The site to be covered on TsaE, a tRNA threonylcarbamoyladenosine biosynthesis protein from a Dehalococcoidia bacterium, poses a mixed chemical problem. It is largely helical, with a tryptophan, tyrosines and aliphatic side chains lying among acidic ones. A binder has to bury the greasy parts without leaving charges or backbone groups stripped of water and unpaired.

The binder here is a 124-residue nanobody. Every structure and outcome below is a computational prediction judged at the interface, and none is a measurement.

Target sequence: MRVSADAAGTVALGRCLADLLGPGDTVLLQGPLGSGKTTLAQGIAEGLGASAATSPTFVLIQEYRGGRLPVYHIDLYRIESEVEAWALGLTDYFYGDGVCLVEWPERAPALMPDDAVVIQIEFLDGEGRRLTFRATGPRSAEILRSFDERC

Starting nanobody: QVQLQESGGGLVQPGGSLRLSCAASGRTEDIRKGGWFRQAPGKGREFVASIRARGRSTDYTDSVKGRFTISRDNAKNTMYLQMNNLKPEDTATYYCARKEWEPGEGRRKIEPHWGQGTQVTVSS

Predicted starting complex, target first:
Amino acid sequence: MRVSADAAGTVALGRCLADLLGPGDTVLLQGPLGSGKTTLAQGIAEGLGASAATSPTFVLIQEYRGGRLPVYHIDLYRIESEVEAWALGLTDYFYGDGVCLVEWPERAPALMPDDAVVIQIEFLDGEGRRLTFRATGPRSAEILRSFDERC
Amino acid sequence: QVQLQESGGGLVQPGGSLRLSCAASGRTEDIRKGGWFRQAPGKGREFVASIRARGRSTDYTDSVKGRFTISRDNAKNTMYLQMNNLKPEDTATYYCARKEWEPGEGRRKIEPHWGQGTQVTVSS
């Protein structure tokens, strides 16, 4: 568990985590609207050296380029069913050549990879946030061990 | 046009097994991946299993992992769902779905093809 005092603190955590990510890794971002999921995703993308991008409302998958790895920022906020997510090819990105950052993974839980870093973001007083990190498999556990040691 | 026909459903006791088939006919050379969904009465259609288009392994919803196995026979243009250790909660109409565009051809949206469904009932 980590506490961030503001958006800059959330970005810093994302940058540090990014150094530990490799091809095929997935980070699932959970939390209420406005909790900082996008801010954390941008921090991770920045840590990988990728250009930040604004996601259009109708584009589920935004690619960040120019860094150490491709970054696929996936926002499932508007997904109404697992059928819809499956039809759009969501699962084709997991375990591939880049890093997947998924907001609102609970909109299509059966389609999420078995092995991912899960980050729950909760509001604290003011601009503070509480970030809770969980691993769901051997690779994500390795990432979080390194995160605990180096971040 | 692709047409899908499910078969293999039926009534089975808890702990039993069934093998569902999804035969595809028509213009099938464009079909890259498929999946199984199910719908219980009064509920929406939920994901069960799929075969990924990029040659990776399969995906399963948590409640069927270790019990269900999806597979393909390309020569017969048929997809299968082997269902073992069936439970009353598995009772549903099972639908196969197939997608026809190739990954990496841009951001093209594809509407899946659906079969008519086959009923699976698990009761003592």
């Amino acid at each position: 568990m980590r506490v961030s005092a503001d958006a800059a603190g959330t970005v810093a955590l994302g940058r540090c985590l990014a150094d530990l990510l490799g091809p095929g890794d997935t980070v699932l971002l959970q939390g209420p609207l406005g909790s900082g999921k996008t801010t954390l995703a941008q921090g991770i993308a920045e840590g990988l050296g990728a250009s930040a991008a604004t996601s259009p409302t109708f584009v589920l998958i935004q690619e960040y380029r120019g860094g150490r790895l491709p970054v696929y920022h996936i926002d499932l906020y508007r997904i109404e069913s697992e059928v819809e997510a499956w039809a759009l090819g969501l699962t084709d990105y997991f375990y591939g050549d880049g890093v997947c950052l998924v907001e609102w993974p609970e909109r299509a839980p059966a389609l999420m990879p078995d092995d991912a870093v899960v980050i729950q973001i909760e509001f604290l007083d003011g601009e503070g946030r509480r970030l809770t990190f969980r691993a769901t498999g051997p690779r994500s556990a390795e990432i979080l061990r390194s995160f605990d040691e180096r971040c | 046009q692709v047409q899908l026909q499910e078969s293999g459903g039926g009534l089975v006791q808890p702990g039993g097994s069934l093998r569902l088939s999804c035969a595809a006919s028509g213009r099938t050379e464009d079909i890259r991946k498929g999946g199984w969904f199910r719908q219980a009465p009064g509920k929406g259609r939920e994901f069960v299993a799929s075969i990924r288009a990029r040659g990776r392994s399969t995906d399963y919803t948590d409640s069927v992992k270790g019990r269900f196995t999806i597979s393909r026979d390309n020569a017969k243009n048929t997809m299968y769902l082997q269902m073992n250790n069936l439970k009353p909660e598995d009772t549903a109409t099972y639908y196969c779905a197939r997608k026809e565009w190739e990954p990496g051809e841009g951001r093209r949206k594809i509407e899946p093809h659906w079969g008519q469904g086959t009923q699976v009932t698990v009761s003592s």

Numbering is sequential along each chain, with no antibody scheme, and mutations always refer to the binder. In the starting model, the binder's Lys33, Phe37, Ser50, Ala97 and Lys99 surround the target's Trp86. The binder's Phe47 lies against target Glu82, Ala110 and Leu111, and its Trp114 against target Val83. This design is the first running best.

## Variant 1: positions 35 and 50

The first variant is p.Gly35Asn + p.Ser50Arg. Gly35 in CDR1 only grazes the target's Trp86, while Ser50 in CDR2 rests against it. Relative to the running best, this pair is predicted to bind worse. No reliable pose comes out, so there are no new contacts to inspect. Both mutations add bulk beside the same indole ring, which suggests crowding, though I can't assign it to either one.

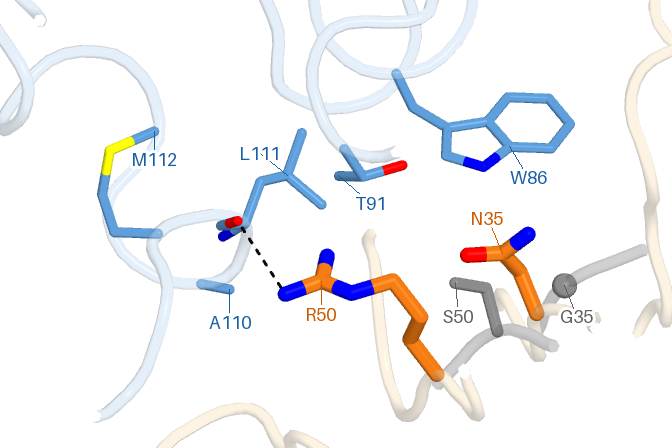
The p.Gly35Asn + p.Ser50Arg sites near target Trp86, Thr91 and Leu111, with old side chains in gray, new ones in orange and target residues in blue. In every panel, a dashed line is a polar contact in that particular model; the text counts only contacts that most of the models share.

## Variant 2: position 35

Next is p.Gly35Lys alone, at the glycine that brushes target Trp86. Its predicted effect on binding, relative to the running best, is to reduce it. The complex can't be modelled with confidence. A light contact from glycine need not mean spare room: its lack of a side chain may be what lets the indole approach.

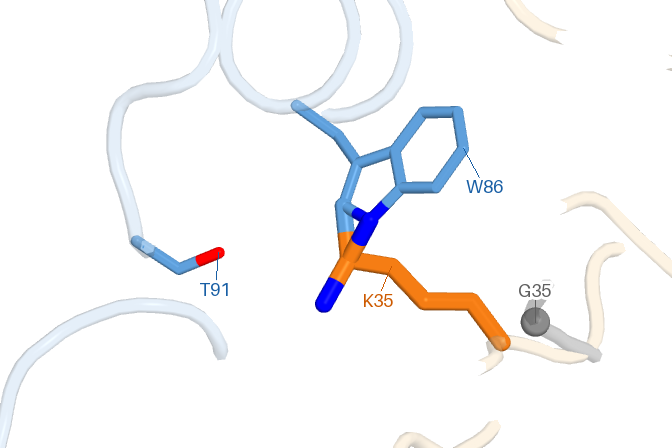
The p.Gly35Lys site with target Trp86 and Thr91.

## Variant 3: positions 34 and 35

In p.Gly34Asn + p.Gly35Trp, two adjacent CDR1 glycines change, both in marginal contact with target Trp86. With these mutations present, predicted binding appears diminished. No trustworthy arrangement emerges. Pairing one aromatic ring with another is attractive on paper, but it takes space that position 35 may lack. Losing both glycines could also strain the backbone.

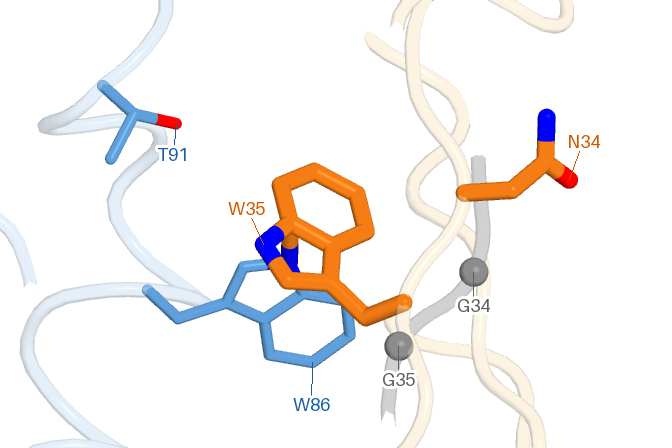
The p.Gly34Asn + p.Gly35Trp sites with target Trp86 and Thr91.

## Variant 4: positions 35 and 99

Here p.Gly35Gln + p.Lys99Arg changes the glycine near target Trp86 and a CDR3 lysine that lies against target Trp86 and Ala87 and hydrogen-bonds to their backbone. I'd call this a predicted loser for binding. The placement on the target is uncertain. Since every replacement of Gly35 so far has gone this way, I suspect the glutamine, and the result says little about arginine at 99.

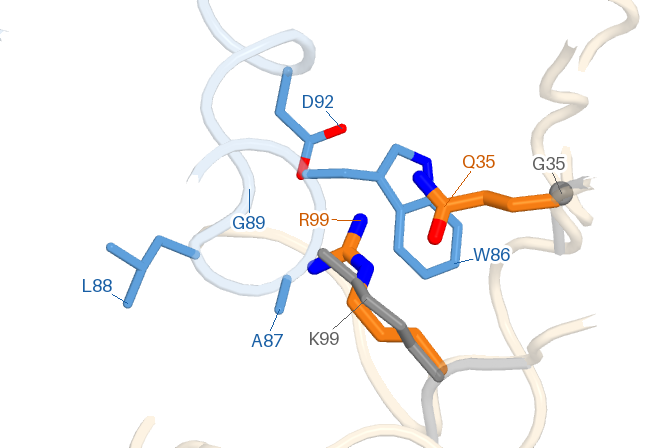
The p.Gly35Gln + p.Lys99Arg variant laid onto the earlier pose, with target Trp86, Ala87 and Asp92.

## Variant 5: positions 34 and 53

With p.Gly34Ile + p.Ala53Leu, branched hydrophobes replace a glycine skimming target Trp86 and a CDR2 alanine skimming target Asp92. My annotation: predicted to be a worse binder. The model offers no dependable pose. Isoleucine restricts the backbone far more than glycine, and leucine has little to offer a carboxylate, so either could be responsible.

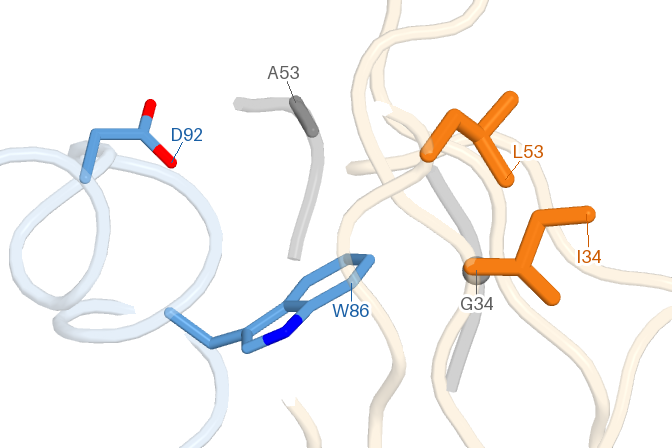
The p.Gly34Ile + p.Ala53Leu sites with target Trp86 and Asp92.

## Variant 6: positions 50 and 52

Both mutations in p.Ser50Lys + p.Arg52Ile fall in CDR2, where Ser50 contacts target Trp86 and Arg52 leans on target Tyr95. When they are introduced into the running best, predicted binding declines. No convincing complex forms in the model. This is another long, positive residue at 50, consistent with limited room there, but the loss of Arg52 could equally explain it.

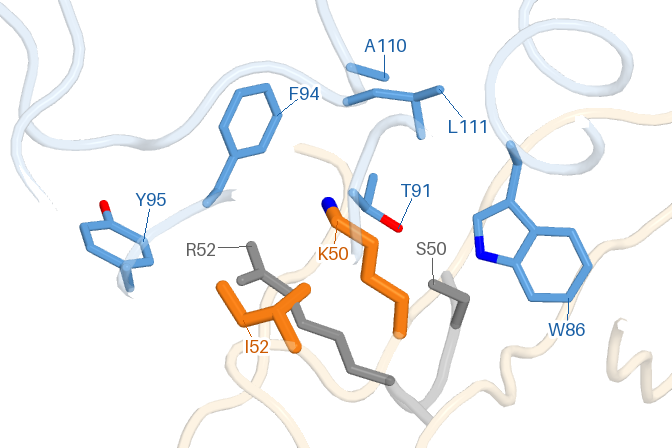
The p.Ser50Lys + p.Arg52Ile sites with target Trp86, Phe94 and Tyr95.

## Variant 7: position 98

The mutation p.Arg98Lys changes a CDR3 residue that makes only glancing contact with target Trp86. Relative to the running best, it is expected to bind about the same. Lysine keeps that faint contact, while the hydrogen bond from binder Lys33 to target Thr91 disappears at no evident cost. Another long cation seems an adequate substitute, but the starting design remains the running best.

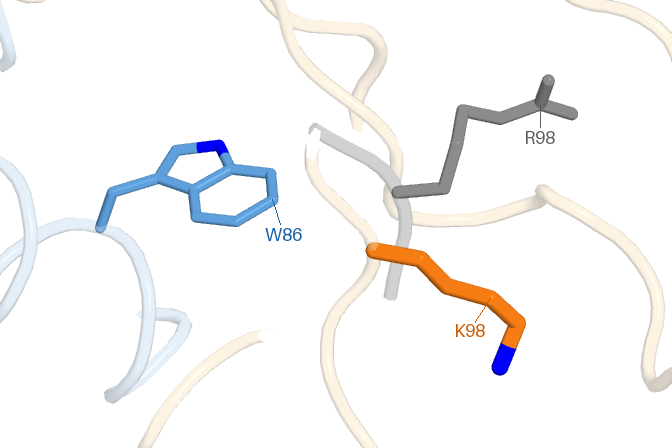
The p.Arg98Lys site with target Trp86.

## Variant 8: position 52

Now p.Arg52His changes only the arginine lying against target Tyr95. What it does to binding, as modelled, is reduce it. The pose becomes unreliable, and this time one mutation accounts for it. Histidine is shorter and mostly neutral, so I infer that arginine's reach or charge matters here, which would also fit the isoleucine variant.

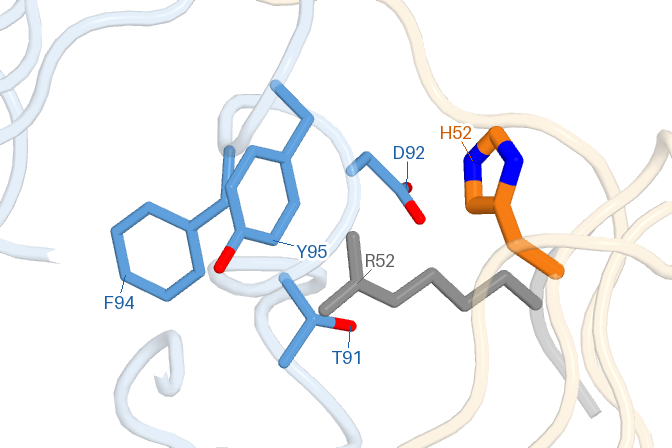
The p.Arg52His site with target Asp92, Phe94 and Tyr95.

## Variant 9: positions 53 and 54

Further along CDR2 comes p.Ala53His + p.Arg54Lys. Ala53 just reaches target Asp92, and Arg54 has no consistent partner. In the presence of this pair, predicted binding appears unaffected. Neither new residue makes a lasting target contact, so this part of the loop probably faces solvent. The pair is not kept.

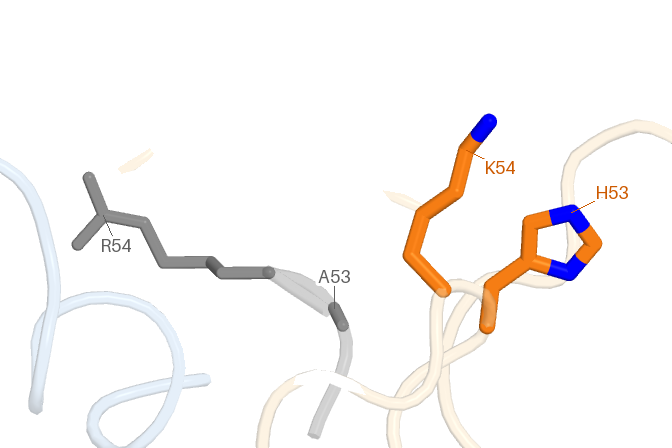
The p.Ala53His + p.Arg54Lys sites, with the old binder laid onto the new pose and no target residue close enough to draw.

## Variant 10: positions 34 and 35

The pair p.Gly34Arg + p.Gly35Leu returns to the glycines bordering target Trp86. I'd call it a loser for predicted binding. Again the model finds no secure placement. Polar, charged, aromatic and aliphatic residues at 35 have all fared alike, mostly alongside another mutation, which points more to size or backbone geometry than to a particular chemistry.

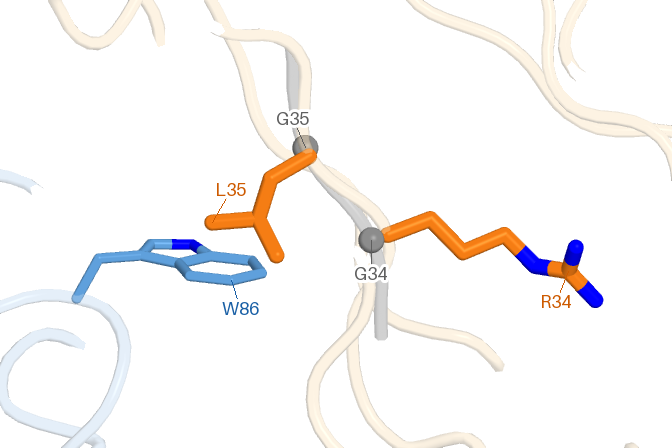
The p.Gly34Arg + p.Gly35Leu variant laid onto the earlier pose, with target Trp86.

## Variant 11: position 109

In p.Lys109Arg, the residue replaced is a CDR3 lysine resting on target Leu88. My note on this one: predicted to be a better binder, and it becomes the running best.

Arg109 has no persistent target contact. The model also loses the hydrogen bonds from binder Lys33 to target Thr91 and the backbone one between binder Phe47 and target Glu82, plus the salt bridge from binder Lys65 to target Asp114. The contacts don't explain the gain, although changes this widespread suggest that the nanobody sits a little differently.

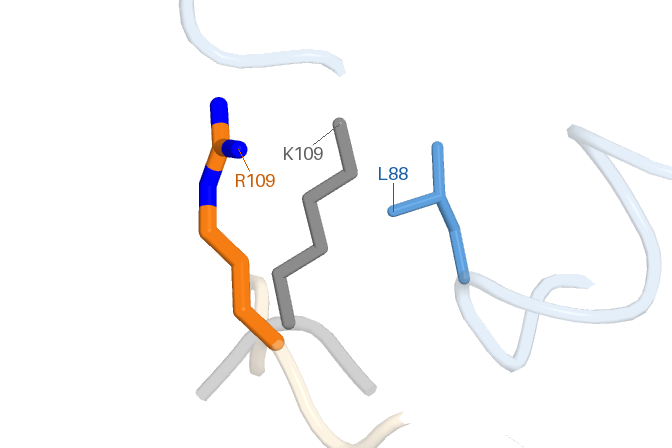
The p.Lys109Arg site with target Leu88.

## Variant 12: position 98

On the background carrying Arg109, p.Arg98Ser shortens a residue that barely reaches target Trp86. When it is introduced, predicted binding declines sharply. No credible pose remains. Lysine was tolerated here and serine is not, so a long, positive side chain may support the shape of CDR3. So faint a target contact would hardly account for so large a loss.

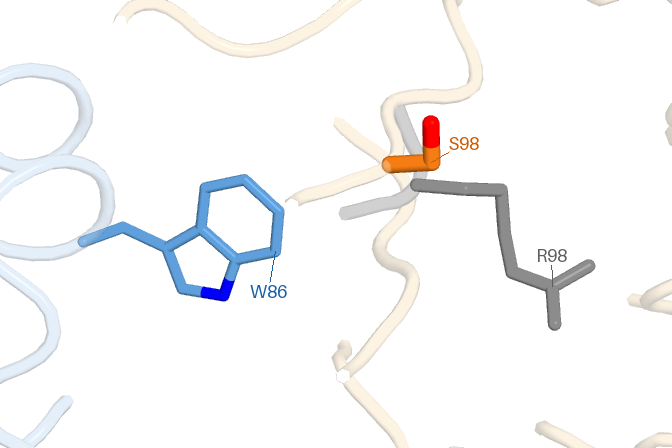
The p.Arg98Ser site with target Trp86.

## Variant 13: positions 101 and 107

The variant p.Trp101Tyr + p.Arg107Ile alters CDR3 twice. Trp101 has no stable target contact, and Arg107 lightly touches target Phe58, Leu88 and Tyr93. Relative to the running best, the variant is predicted to bind far worse. The docking is no longer dependable. Those hydrophobic neighbours might seem to invite isoleucine, but arginine may be supplying reach or helping to hold the loop. The tyrosine's share is unknown.

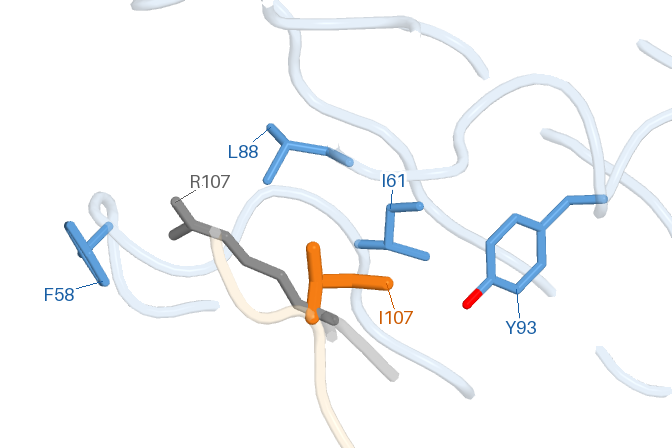
The p.Arg107Ile site with target Phe58, Leu88 and Tyr93.

## Variant 14: positions 54 and 104

Next, p.Arg54Ser + p.Gly104Glu replaces an arginine that now grazes target Asp92 and a CDR3 glycine with no regular partner. What this does to predicted binding is essentially nothing. Neither new side chain stays in contact with the target. Both positions are probably peripheral, since even a shift toward negative charge is tolerated. The running best is unchanged.

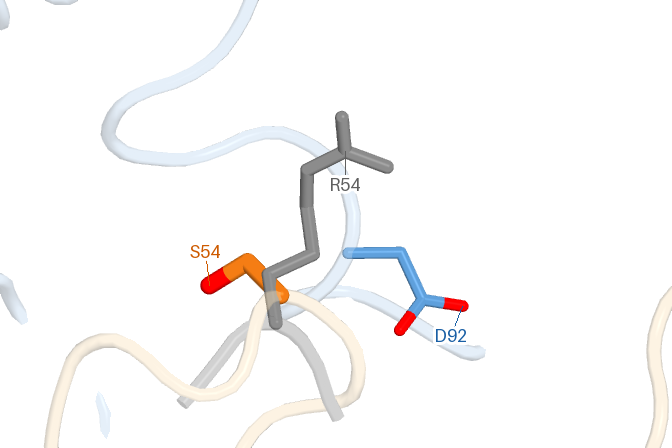
The p.Arg54Ser site with target Asp92.

## Variant 15: positions 52 and 107

In p.Arg52Pro + p.Arg107Met, two arginines go. In the running best, Arg52 hydrogen-bonds to the backbone of target Leu111 and Met112, and Arg107 skims target Phe58, Leu88 and Tyr93. With these mutations, modelled binding appears greatly diminished. There is no well-defined pose. Proline cannot donate those hydrogen bonds and may distort CDR2. Since changing Arg52 alone was already unfavorable, this doesn't establish that methionine at 107 is harmful.

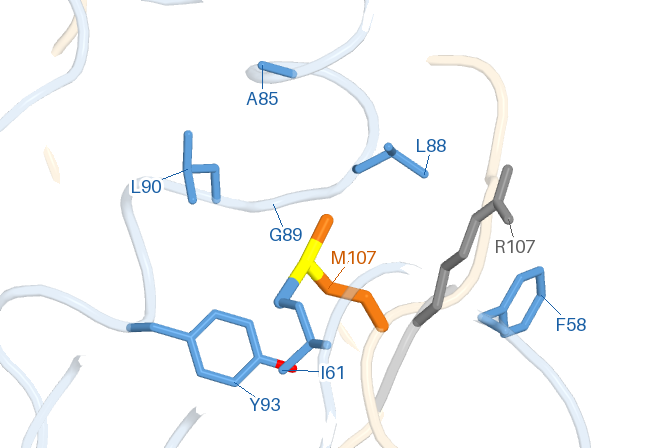
The p.Arg107Met site with target Phe58, Leu88 and Tyr93.

## Variant 16: positions 33 and 99

The pair p.Lys33Gln + p.Lys99Arg changes one lysine that forms a salt bridge with target Asp92 and another that sits against target Trp86. I'd call it a predicted winner for binding, and both mutations join Arg109 in the running best.

Gln33 hydrogen-bonds to target Trp86, Thr91 and Asp92. Arg99 lies against target Trp86 and Ala87, hydrogen-bonds to the Trp86 backbone and takes over the salt bridge to Asp92. A guanidinium group can serve several acceptors at once, and a neutral glutamine nearby may avoid competing for the carboxylate. Neither mutation is tested alone, so the credit is shared. Unlike variant 4, which also had Arg99, this one keeps Gly35.

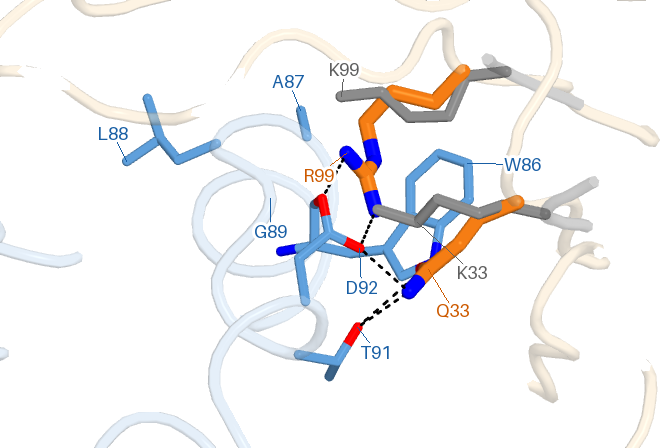
The p.Lys33Gln + p.Lys99Arg sites with target Trp86, Ala87, Thr91 and Asp92.

## Variant 17: positions 32 and 101

With p.Arg32Lys + p.Trp101Ser, the residues replaced are a CDR1 arginine with no steady partner and a tryptophan that now brushes target Asp92. My annotation: expected to be a better binder, so both mutations are carried forward.

Lys32 still makes no lasting contact, and Ser101 only grazes target Asp92. The new contacts come from binder Glu102, which settles against target Asp92 and Tyr93 and gains a backbone hydrogen bond to Asp92. Meanwhile, Gln33 loses its hydrogen bonds to the target. Removing the bulky indole may let CDR3 move closer, but that effect can't be separated from the change at 32.

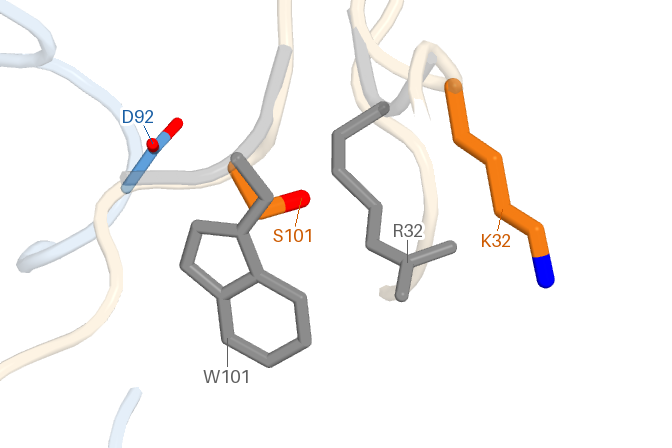
The p.Arg32Lys + p.Trp101Ser sites with target Asp92.

## The resulting design

The overall best is p.Arg32Lys + p.Lys33Gln + p.Lys99Arg + p.Trp101Ser + p.Lys109Arg. It is predicted to bind far better than the starting nanobody, with moderate confidence in the modelled interface.

Final sequence: QVQLQESGGGLVQPGGSLRLSCAASGRTEDIKQGGWFRQAPGKGREFVASIRARGRSTDYTDSVKGRFTISRDNAKNTMYLQMNNLKPEDTATYYCARRESEPGEGRRRIEPHWGQGTQVTVSS

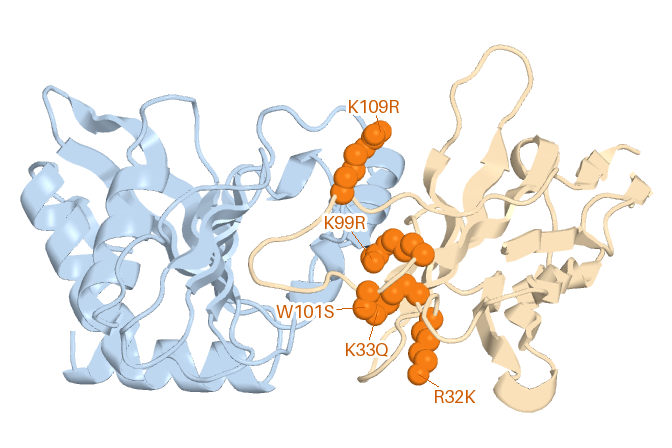
The whole final complex, with the target in pale blue, the binder in pale orange and side chains that differ from the start as orange spheres.

## What this target wants

The predictions favor a close fit around target Trp86, provided by binder Phe37, Ser50, Ala97, Arg99 and Pro112. Binder Phe37 and Trp114 also cover target Val83, while Phe47 covers target Glu82, Ala110 and Leu111. The framework aromatics are never varied, so the case for them rests on their contacts.

On the polar side, the models favor arginine at binder position 99, paired with glutamine at 33. Arg99 reaches the target's Trp86 backbone, Thr91 and Asp92. Binder Glu102 hydrogen-bonds to target Asp92 and Tyr93, and Glu105 forms a salt bridge with target Arg65, though it sits close to the like charge of target Glu63.

Elsewhere in the binder, the predictions favor arginine at 52, which ends up against target Thr91, a long cation at 98, arginine at 109, and serine at 101 together with lysine at 32. Positions 53, 54 and 104 look tolerant. The models argue against adding a side chain at 35, shortening 98 or replacing Arg52. More tentatively, since these changes only come in pairs, they also disfavor bulk at 34 or 50 and hydrophobic replacements for Arg107.